Mutational analysis of a nanobody designed against a BolA family protein

The target was a BolA family transcriptional regulator from Gammaproteobacteria, with the sequence: MNSRIDIIEQILRQELNIHELIIEDEGHLHKGHKPAKEGKMHLRISIVSDDFIDSSPIQRHQIIYSLLAEFLKDELHALSLELKTIEEMGVD

The starting binder was a nanobody, numbered sequentially along its chain: QVQLVESGGGLVQAGGSLRLSCTASGYISSMNRLAWYRQAPGKERELVAAIYRSGIEIYADSVKGRFTISRDNTKNTVSLQMDSLKPEDTAVYYCNARPKRRGPEPAPSFWGQGTQVTVSS

In silico complex, binder last:
């Protein structure tokens, strides 16, 4: 139902070489907010992507903020990111 | 295999401009991302700018507003226009290309040999 989350997923998968992508609506999951309402969303996005190879944590955030710039302006209240390479999946 | 050759580096005074160019042996239109990285002595290589197939451009905060990435699929080149150069921009600049991933393995990445940019005060 929430076409905004579907559009975000489509943009990310189109632009990035993704191994794993999880998008969670934290407002819905924690506070019972409905994500399809006209209010802004609070999302947690976890991505494993080759596009983060040779990029600092700050640069990885910049990549995502640039890809989602229009959503950050008008549709998102908050965005929490976890951005890793395949090699980093086993390192915590 | 795609081979990338950088050109346009050199010595320039602070406040000056340089234009880097990277010519590919294969079609750059097949690449999902084209990028410029740089590495200064004693520092890790960092992403400077990237351009995606869709035309979306990414810049490091330190160069935003001063550098412009572009691609020309007809000339098979990716370029970096560098204006208002500062001594801290001194580094070896590398061209990078990454195709769209087609299977479970990570996409290969192709690198040029680098071109030196030196900005004197």

All structures and binding outcomes described here were computational predictions, and none was measured experimentally.

The first trial introduced Y52A + P106F into the starting binder, the initial template. Y52 in CDR2 had grazed target E15, L16, D51 and I63, while P106 in CDR3 had rested on target H19. Predicted binding went down. The variant could not be placed reliably on the target, so no contacts explained the loss, although alanine may have been too small to fill position 52.

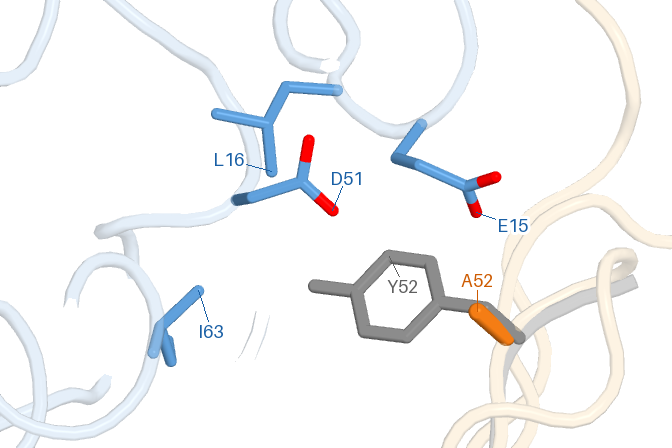
Y52A, overlaid on the template's pose near target E15, L16, D51 and I63, with the old side chain gray, the new one orange and target residues blue. Only one of the repeated predictions is pictured each time, with dashes for its possible hydrogen bonds; the text follows the consensus of the predictions, so the two can differ.

Trial 2 combined K100T + P104F in CDR3. K100 had hydrogen-bonded to the backbone of target R13, Q14 and L16, whereas P104 had only brushed target H19. Relative to the template, the pair seemed to disfavor predicted complex formation, and no dependable pose emerged. Threonine was probably too short to reach the carbonyls at the end of the target helix, although its effect was not isolated.

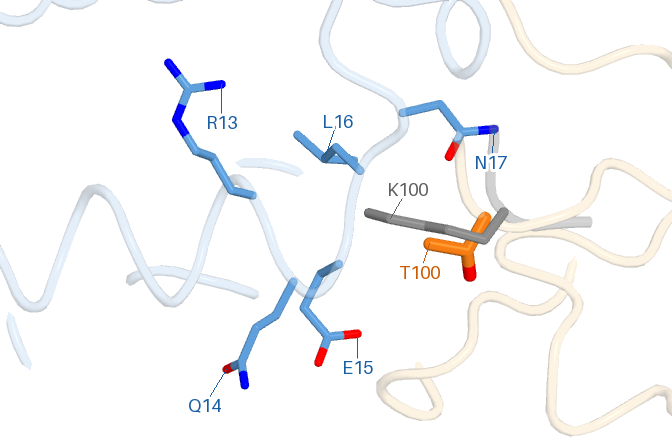
K100T beside target residues R13 to N17.

Trial 3 applied R33H + Y52F + I58R + K100T. Besides the contacts of Y52 and K100 already described, R33 in CDR1 had lightly touched target D51, and I58 in CDR2 had lain against target I63. The set yielded a far looser predicted binder with no well-defined placement. A charge beside the hydrophobic target I63 may have compounded the shortening at binder position 100.

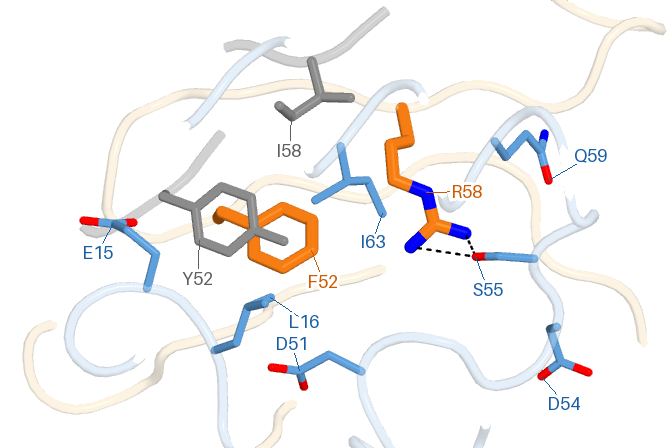
Y52F + I58R with target residues including E15, D51, Q59 and I63.

Trial 4 tested I58L + Y59D + K100R + R102Q. I58 and K100 had held target I63 and the helix end, respectively, Y59 had skimmed target Q62, and R102 had lacked a stable partner. With these mutations in place, predicted affinity rose, and the variant became the template. L58 reached target Q59 as well as I63, the backbone of D59 bonded to target Q59, and R100 preserved the lysine's hydrogen bonds. Elsewhere, binder R33 gained a bond to the target I53 backbone, while R98 lost its bond to that of D50. A closer fit along the target helix bearing Q59 and I63 plausibly helped, but no single mutation could be credited.

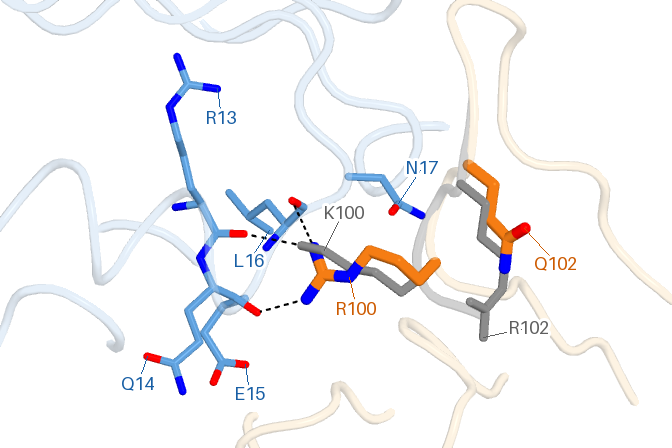
K100R + R102Q shown with target residues R13 to N17.

Trial 5 made S54T + I56L in CDR2, where the S54 backbone had bonded to target E15 and I56 had covered target S66 and L67. Computed binding was sharply down against the template. T54 merely leaned on E15, L56 kept S66 but not L67, and binder Y52 and R33 lost their bonds to the target backbone. That such conservative mutations disturbed other contacts suggested a snug site, sensitive to side-chain branching.

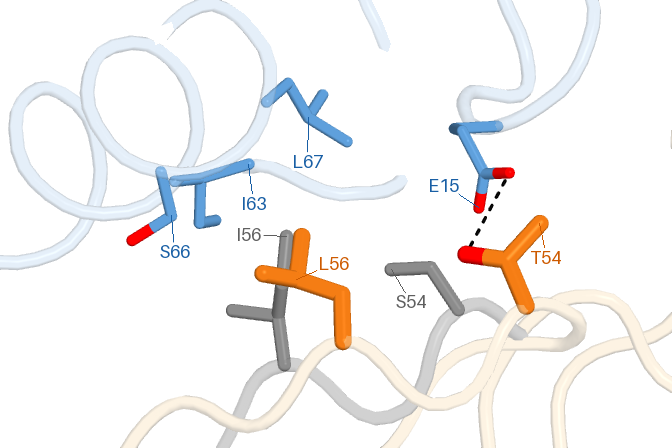
S54T + I56L near target E15, I63, S66 and L67.

In trial 6, R33I + A107R replaced an arginine bonded to the target I53 backbone and an alanine that had sat against target D50, bonding to it through its own backbone. The pair appeared to disfavor the modelled complex. I33 lay against target D51, and R107 found no lasting partner despite its complementary charge to D50. The small alanine had probably permitted a close backbone approach, and isoleucine could not replace arginine as a hydrogen-bond donor.

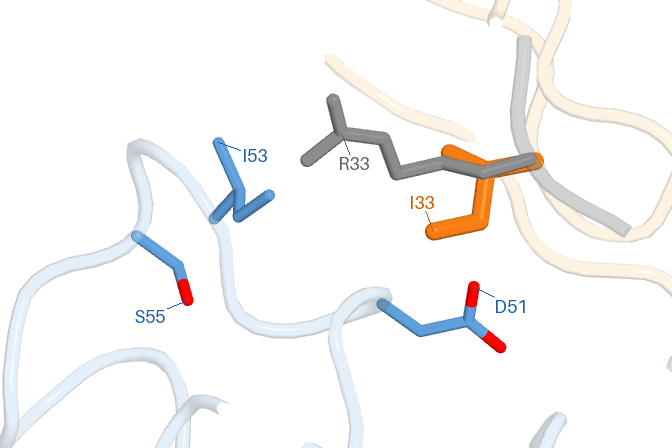
R33I near target D51, I53 and S55.

Trial 7 paired L58I + R101P. L58 had contacted target Q59 and I63. R101 had lain along target N17 and H19, bonding to N17 through its backbone and to the I18 backbone through its side chain. The result was a much looser predicted binder that could not be positioned with confidence. Since isoleucine at 58 had supported a pose in the starting design, proline was the likelier cause, as it lacks an amide hydrogen and constrains the loop.

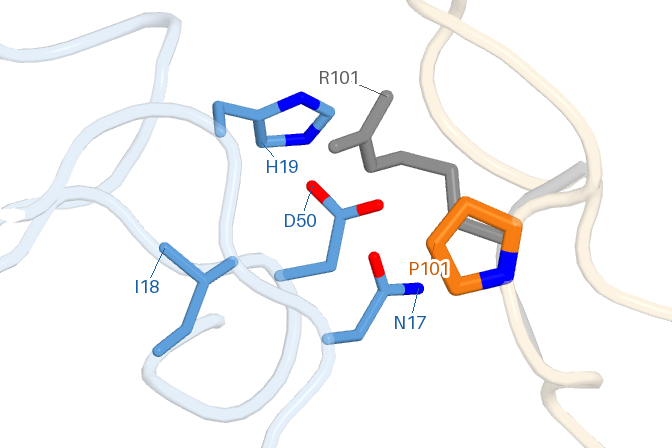
R101P near target N17, I18, H19 and D50.

Trial 8 introduced Y52W + R101Y. In the template, Y52 had touched target D51 and I63 and bonded to the D51 backbone, while R101 had engaged target N17 to H19. Predicted affinity increased, and both mutations were carried forward. W52 spanned target E15, D51 and I63 and hydrogen-bonded to D51, whereas Y101 retained only the backbone bond to N17. Binder R53 and R98 gained bonds to target E15 and D50, respectively, although R33 lost its bond to I53. The broader coverage of the indole may have outweighed the losses at 101.

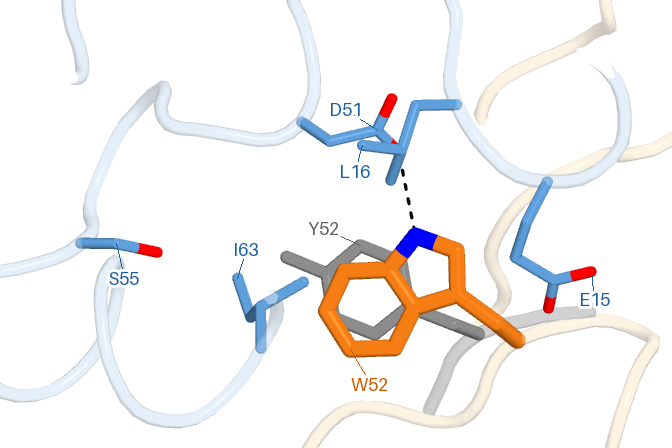
Y52W among target E15, L16, D51, S55 and I63.

Trial 9 examined S54I + R100K. S54 had hydrogen-bonded to target E15, and R100 had bonded to the backbone of target R13 and Q14 while resting on Q14. Modelled binding dropped below that of the template. I54 made nonpolar contact with target E15 and L67, and K100 bonded to the backbone of R13 and L16. Binder R53 exchanged its backbone bond to E15 for a salt bridge, and W52 lost contact with that residue. Bulk at 54 may have upset the arrangement around E15, though the return to lysine could also have contributed.

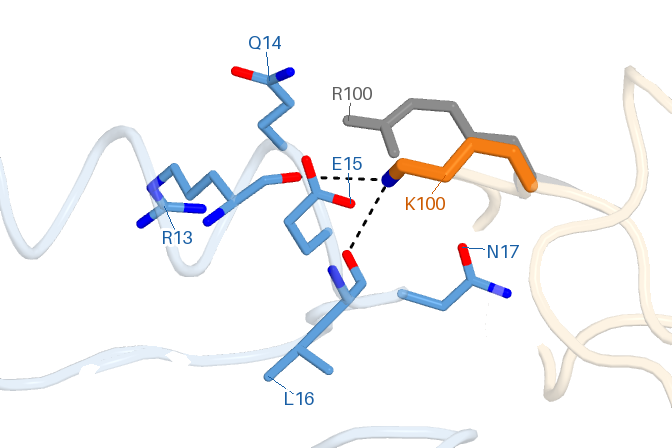
R100K beside target residues R13 to N17.

Trial 10 combined I56V + L58D + Y101S + A107L. The first two positions had covered target Q59, I63, S66 and L67, and the other two had made backbone bonds to target N17 and D50. The combination seemed to disfavor predicted complex formation strongly, leaving no credible pose. The cost of burying aspartate against target I63 was one plausible cause among several.

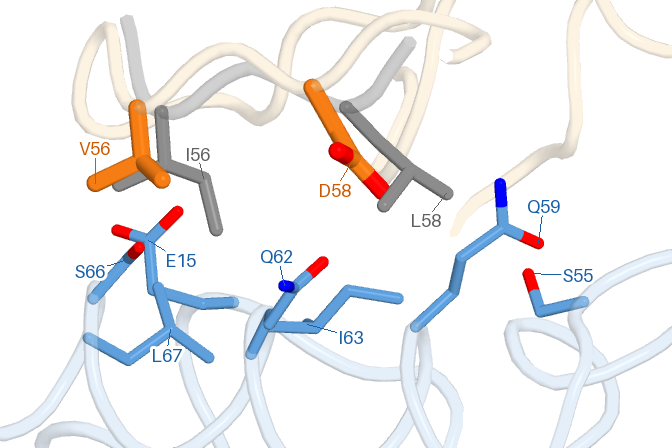
I56V + L58D with target residues including Q59, I63, S66 and L67.

Trial 11 applied R33N + Y101N. R33 had by then only grazed target D51 and I53, and Y101 had bonded to target N17 through its backbone. The pair gave a looser predicted binder. N33 remained marginal, while N101 kept the backbone bond, lay against N17 and added a bond to target D50. Binder R98 and A107 both lost contacts with D50, so the new bond may have displaced more useful interactions.

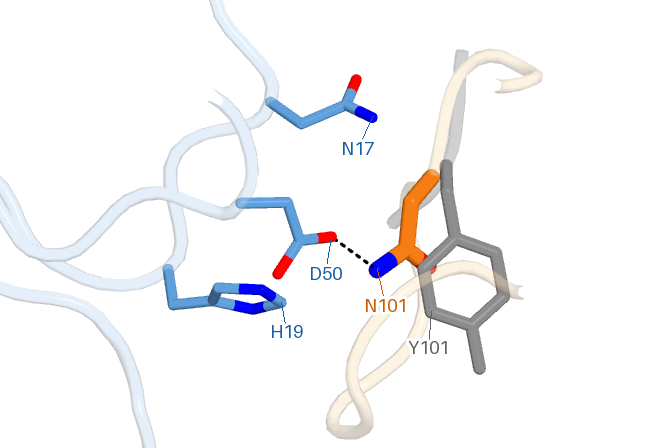
Y101N near target N17, H19 and D50.

Trial 12 tested W52L + Y101R, replacing the indole that had spanned target E15, D51 and I63 and the tyrosine whose backbone had held target N17. Computed affinity rose, and this variant became the template. L52 contacted only I63, while R101 recovered its contacts along N17, I18 and H19. Binder R33 bonded to the backbone of target D51 and I53, and framework L47 again met target D54, although S54 lost its hydrogen bonds to target E15. The restored arginine probably helped, and the smaller leucine may have left room for R33.

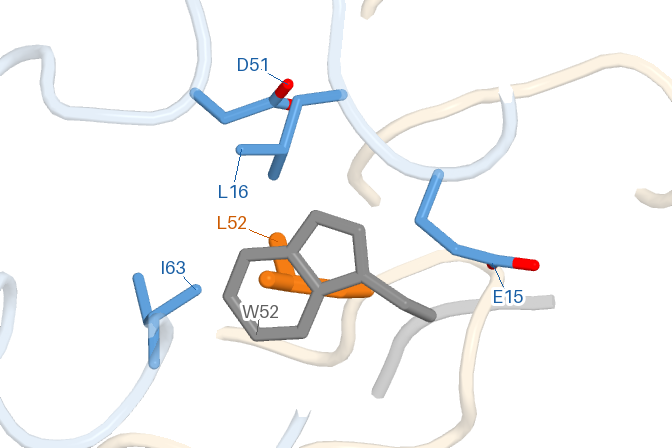
W52L among target E15, L16, D51 and I63.

Trial 13 introduced N32D + P106L. N32 in CDR1 had bonded to target D51 and the E15 backbone while touching N17, and P106 had rested on target H19. Predicted binding declined. The pose shifted, with D32 close to the like charge of target D50 and L106 against target I53. Binder R98 gained hydrogen bonds, but R33 and framework Y37 lost theirs. Repulsion from the acidic target loop was the likely reason.

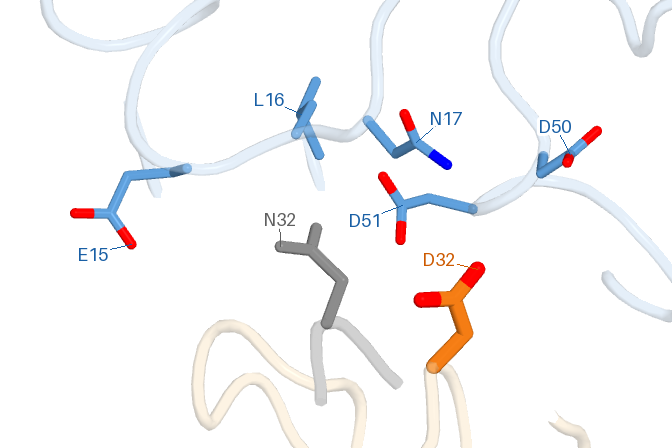
N32D near target E15, N17, D50 and D51.

Trial 14 made P99E + P106L, altering a proline whose backbone had bonded to target N17 and, again, the one on target H19. The pair seemed to leave predicted complex formation essentially unaffected, and the template was kept. E99 preserved the backbone bond, and L106 only brushed target D50, I53 and I86. New bonds from binder Q102 to the target backbone may have offset losses at N32, R33 and R100. Tolerance of P106L here also pointed to N32D as the main liability in the preceding trial.

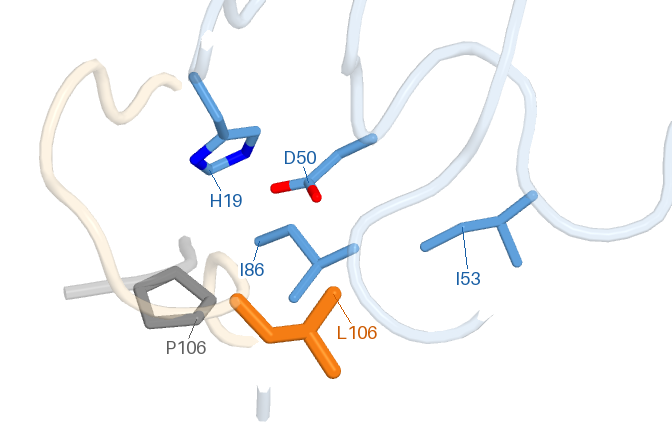
P106L shown with target H19, D50, I53 and I86.

Trial 15 paired S54H + R100S. S54 had lain against target E15, and R100 had bonded to the backbone of target R13, Q14 and L16. The mutations produced a far looser predicted binder without a trustworthy pose. Serine presumably lacked the reach and charge to engage those carbonyls, and histidine may have crowded E15.

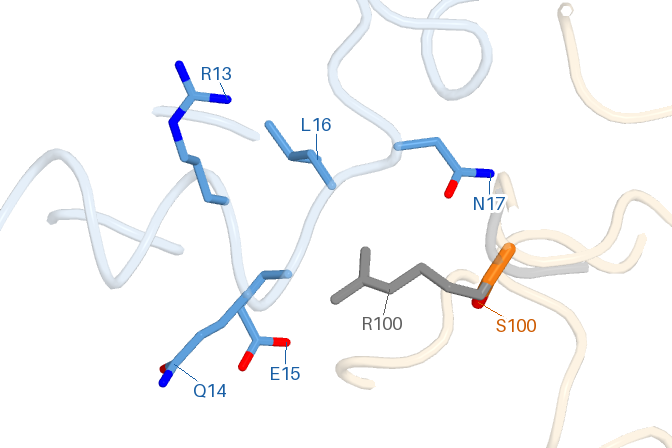
R100S beside target residues R13 to N17.

Trial 16 examined N32H + D59N. N32 had bridged target E15, N17 and D51, and the D59 backbone had bonded to target Q59. With both mutations present, expected affinity fell. N59 kept its bond, and H32 touched target L16 and N17 and still bonded to D51, but no longer to E15. Binder R33 lost its bond to the D51 backbone. Similar losses had been tolerated in trial 14, so the contacts did not fully explain the result.

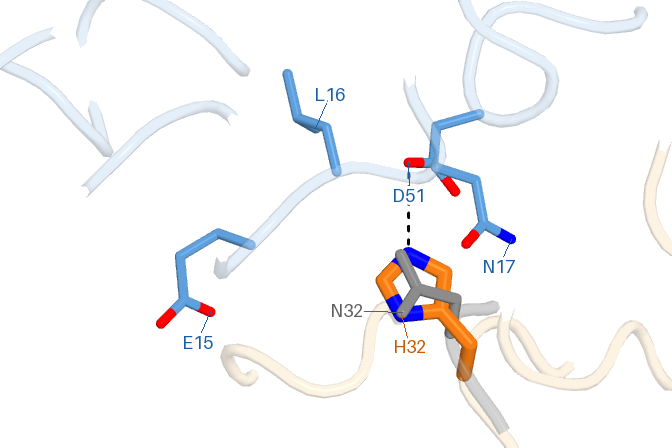
N32H near target E15, L16, N17 and D51.

Trial 17 combined D59N + R100Q, at positions that had bonded to target Q59 and to the backbone of target R13, Q14 and L16. Modelled binding was down relative to the template. N59 again kept its backbone bond and R33 again lost its bond to target D51, while Q100 left the helix end for target N17. Loss of the basic side chain probably mattered, but D59N, shared with the previous trial, could not be excluded.

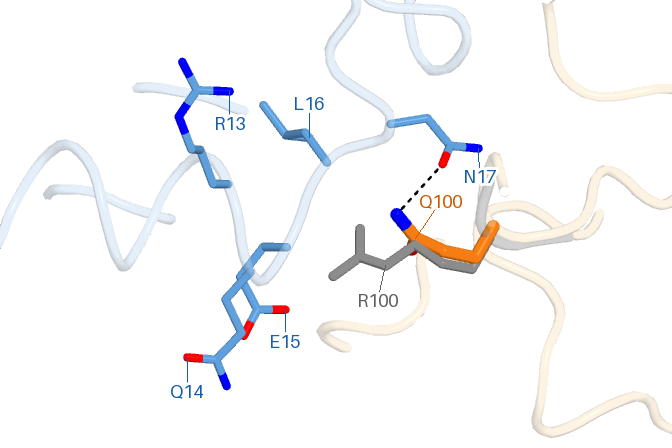
R100Q beside target residues R13 to N17.

The best design overall came from trial 12 and carried Y52L + I58L + Y59D + K100R + R102Q. It was predicted to bind far better than the starting nanobody, although its modelled interface was only moderately confident. Its sequence was: QVQLVESGGGLVQAGGSLRLSCTASGYISSMNRLAWYRQAPGKERELVAAILRSGIELDADSVKGRFTISRDNTKNTVSLQMDSLKPEDTAVYYCNARPRRQGPEPAPSFWGQGTQVTVSS

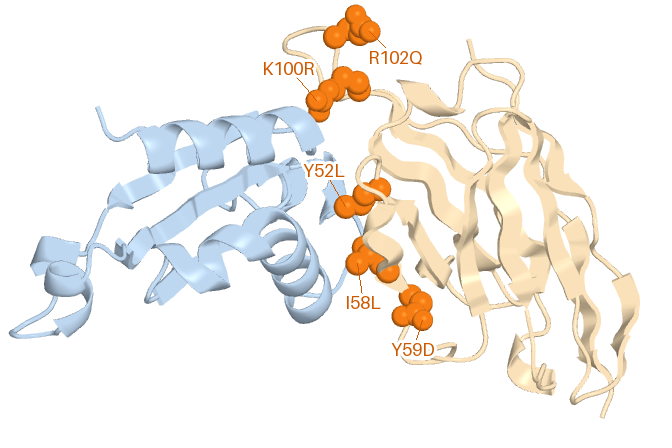
The final complex, with the target pale blue, the binder pale orange and side chains that differ from the start as orange spheres.

Taken together, the predictions favored long, basic side chains at binder positions 100 and 101, with arginines addressing the exposed target backbone from R13 to I18 and the main chain at 99 and 101 holding target N17. They also favored an aliphatic patch of L52, I56 and L58 against the target helix around I63. Near the acidic target loop, the preferred residues were a neutral asparagine at 32, arginine at 33 and a small alanine at 107, with framework Y37 and L47 meeting target D54. Serine was retained at binder position 54 and aspartate at 59, whereas 99 and 106 tolerated change.

Because mutations were always tested in combination, the features to avoid remained inferences. The predictions weighed against shorter, uncharged residues at 100, proline at 101, either charge at 58, an acid at 32, and added bulk at 54 or 107.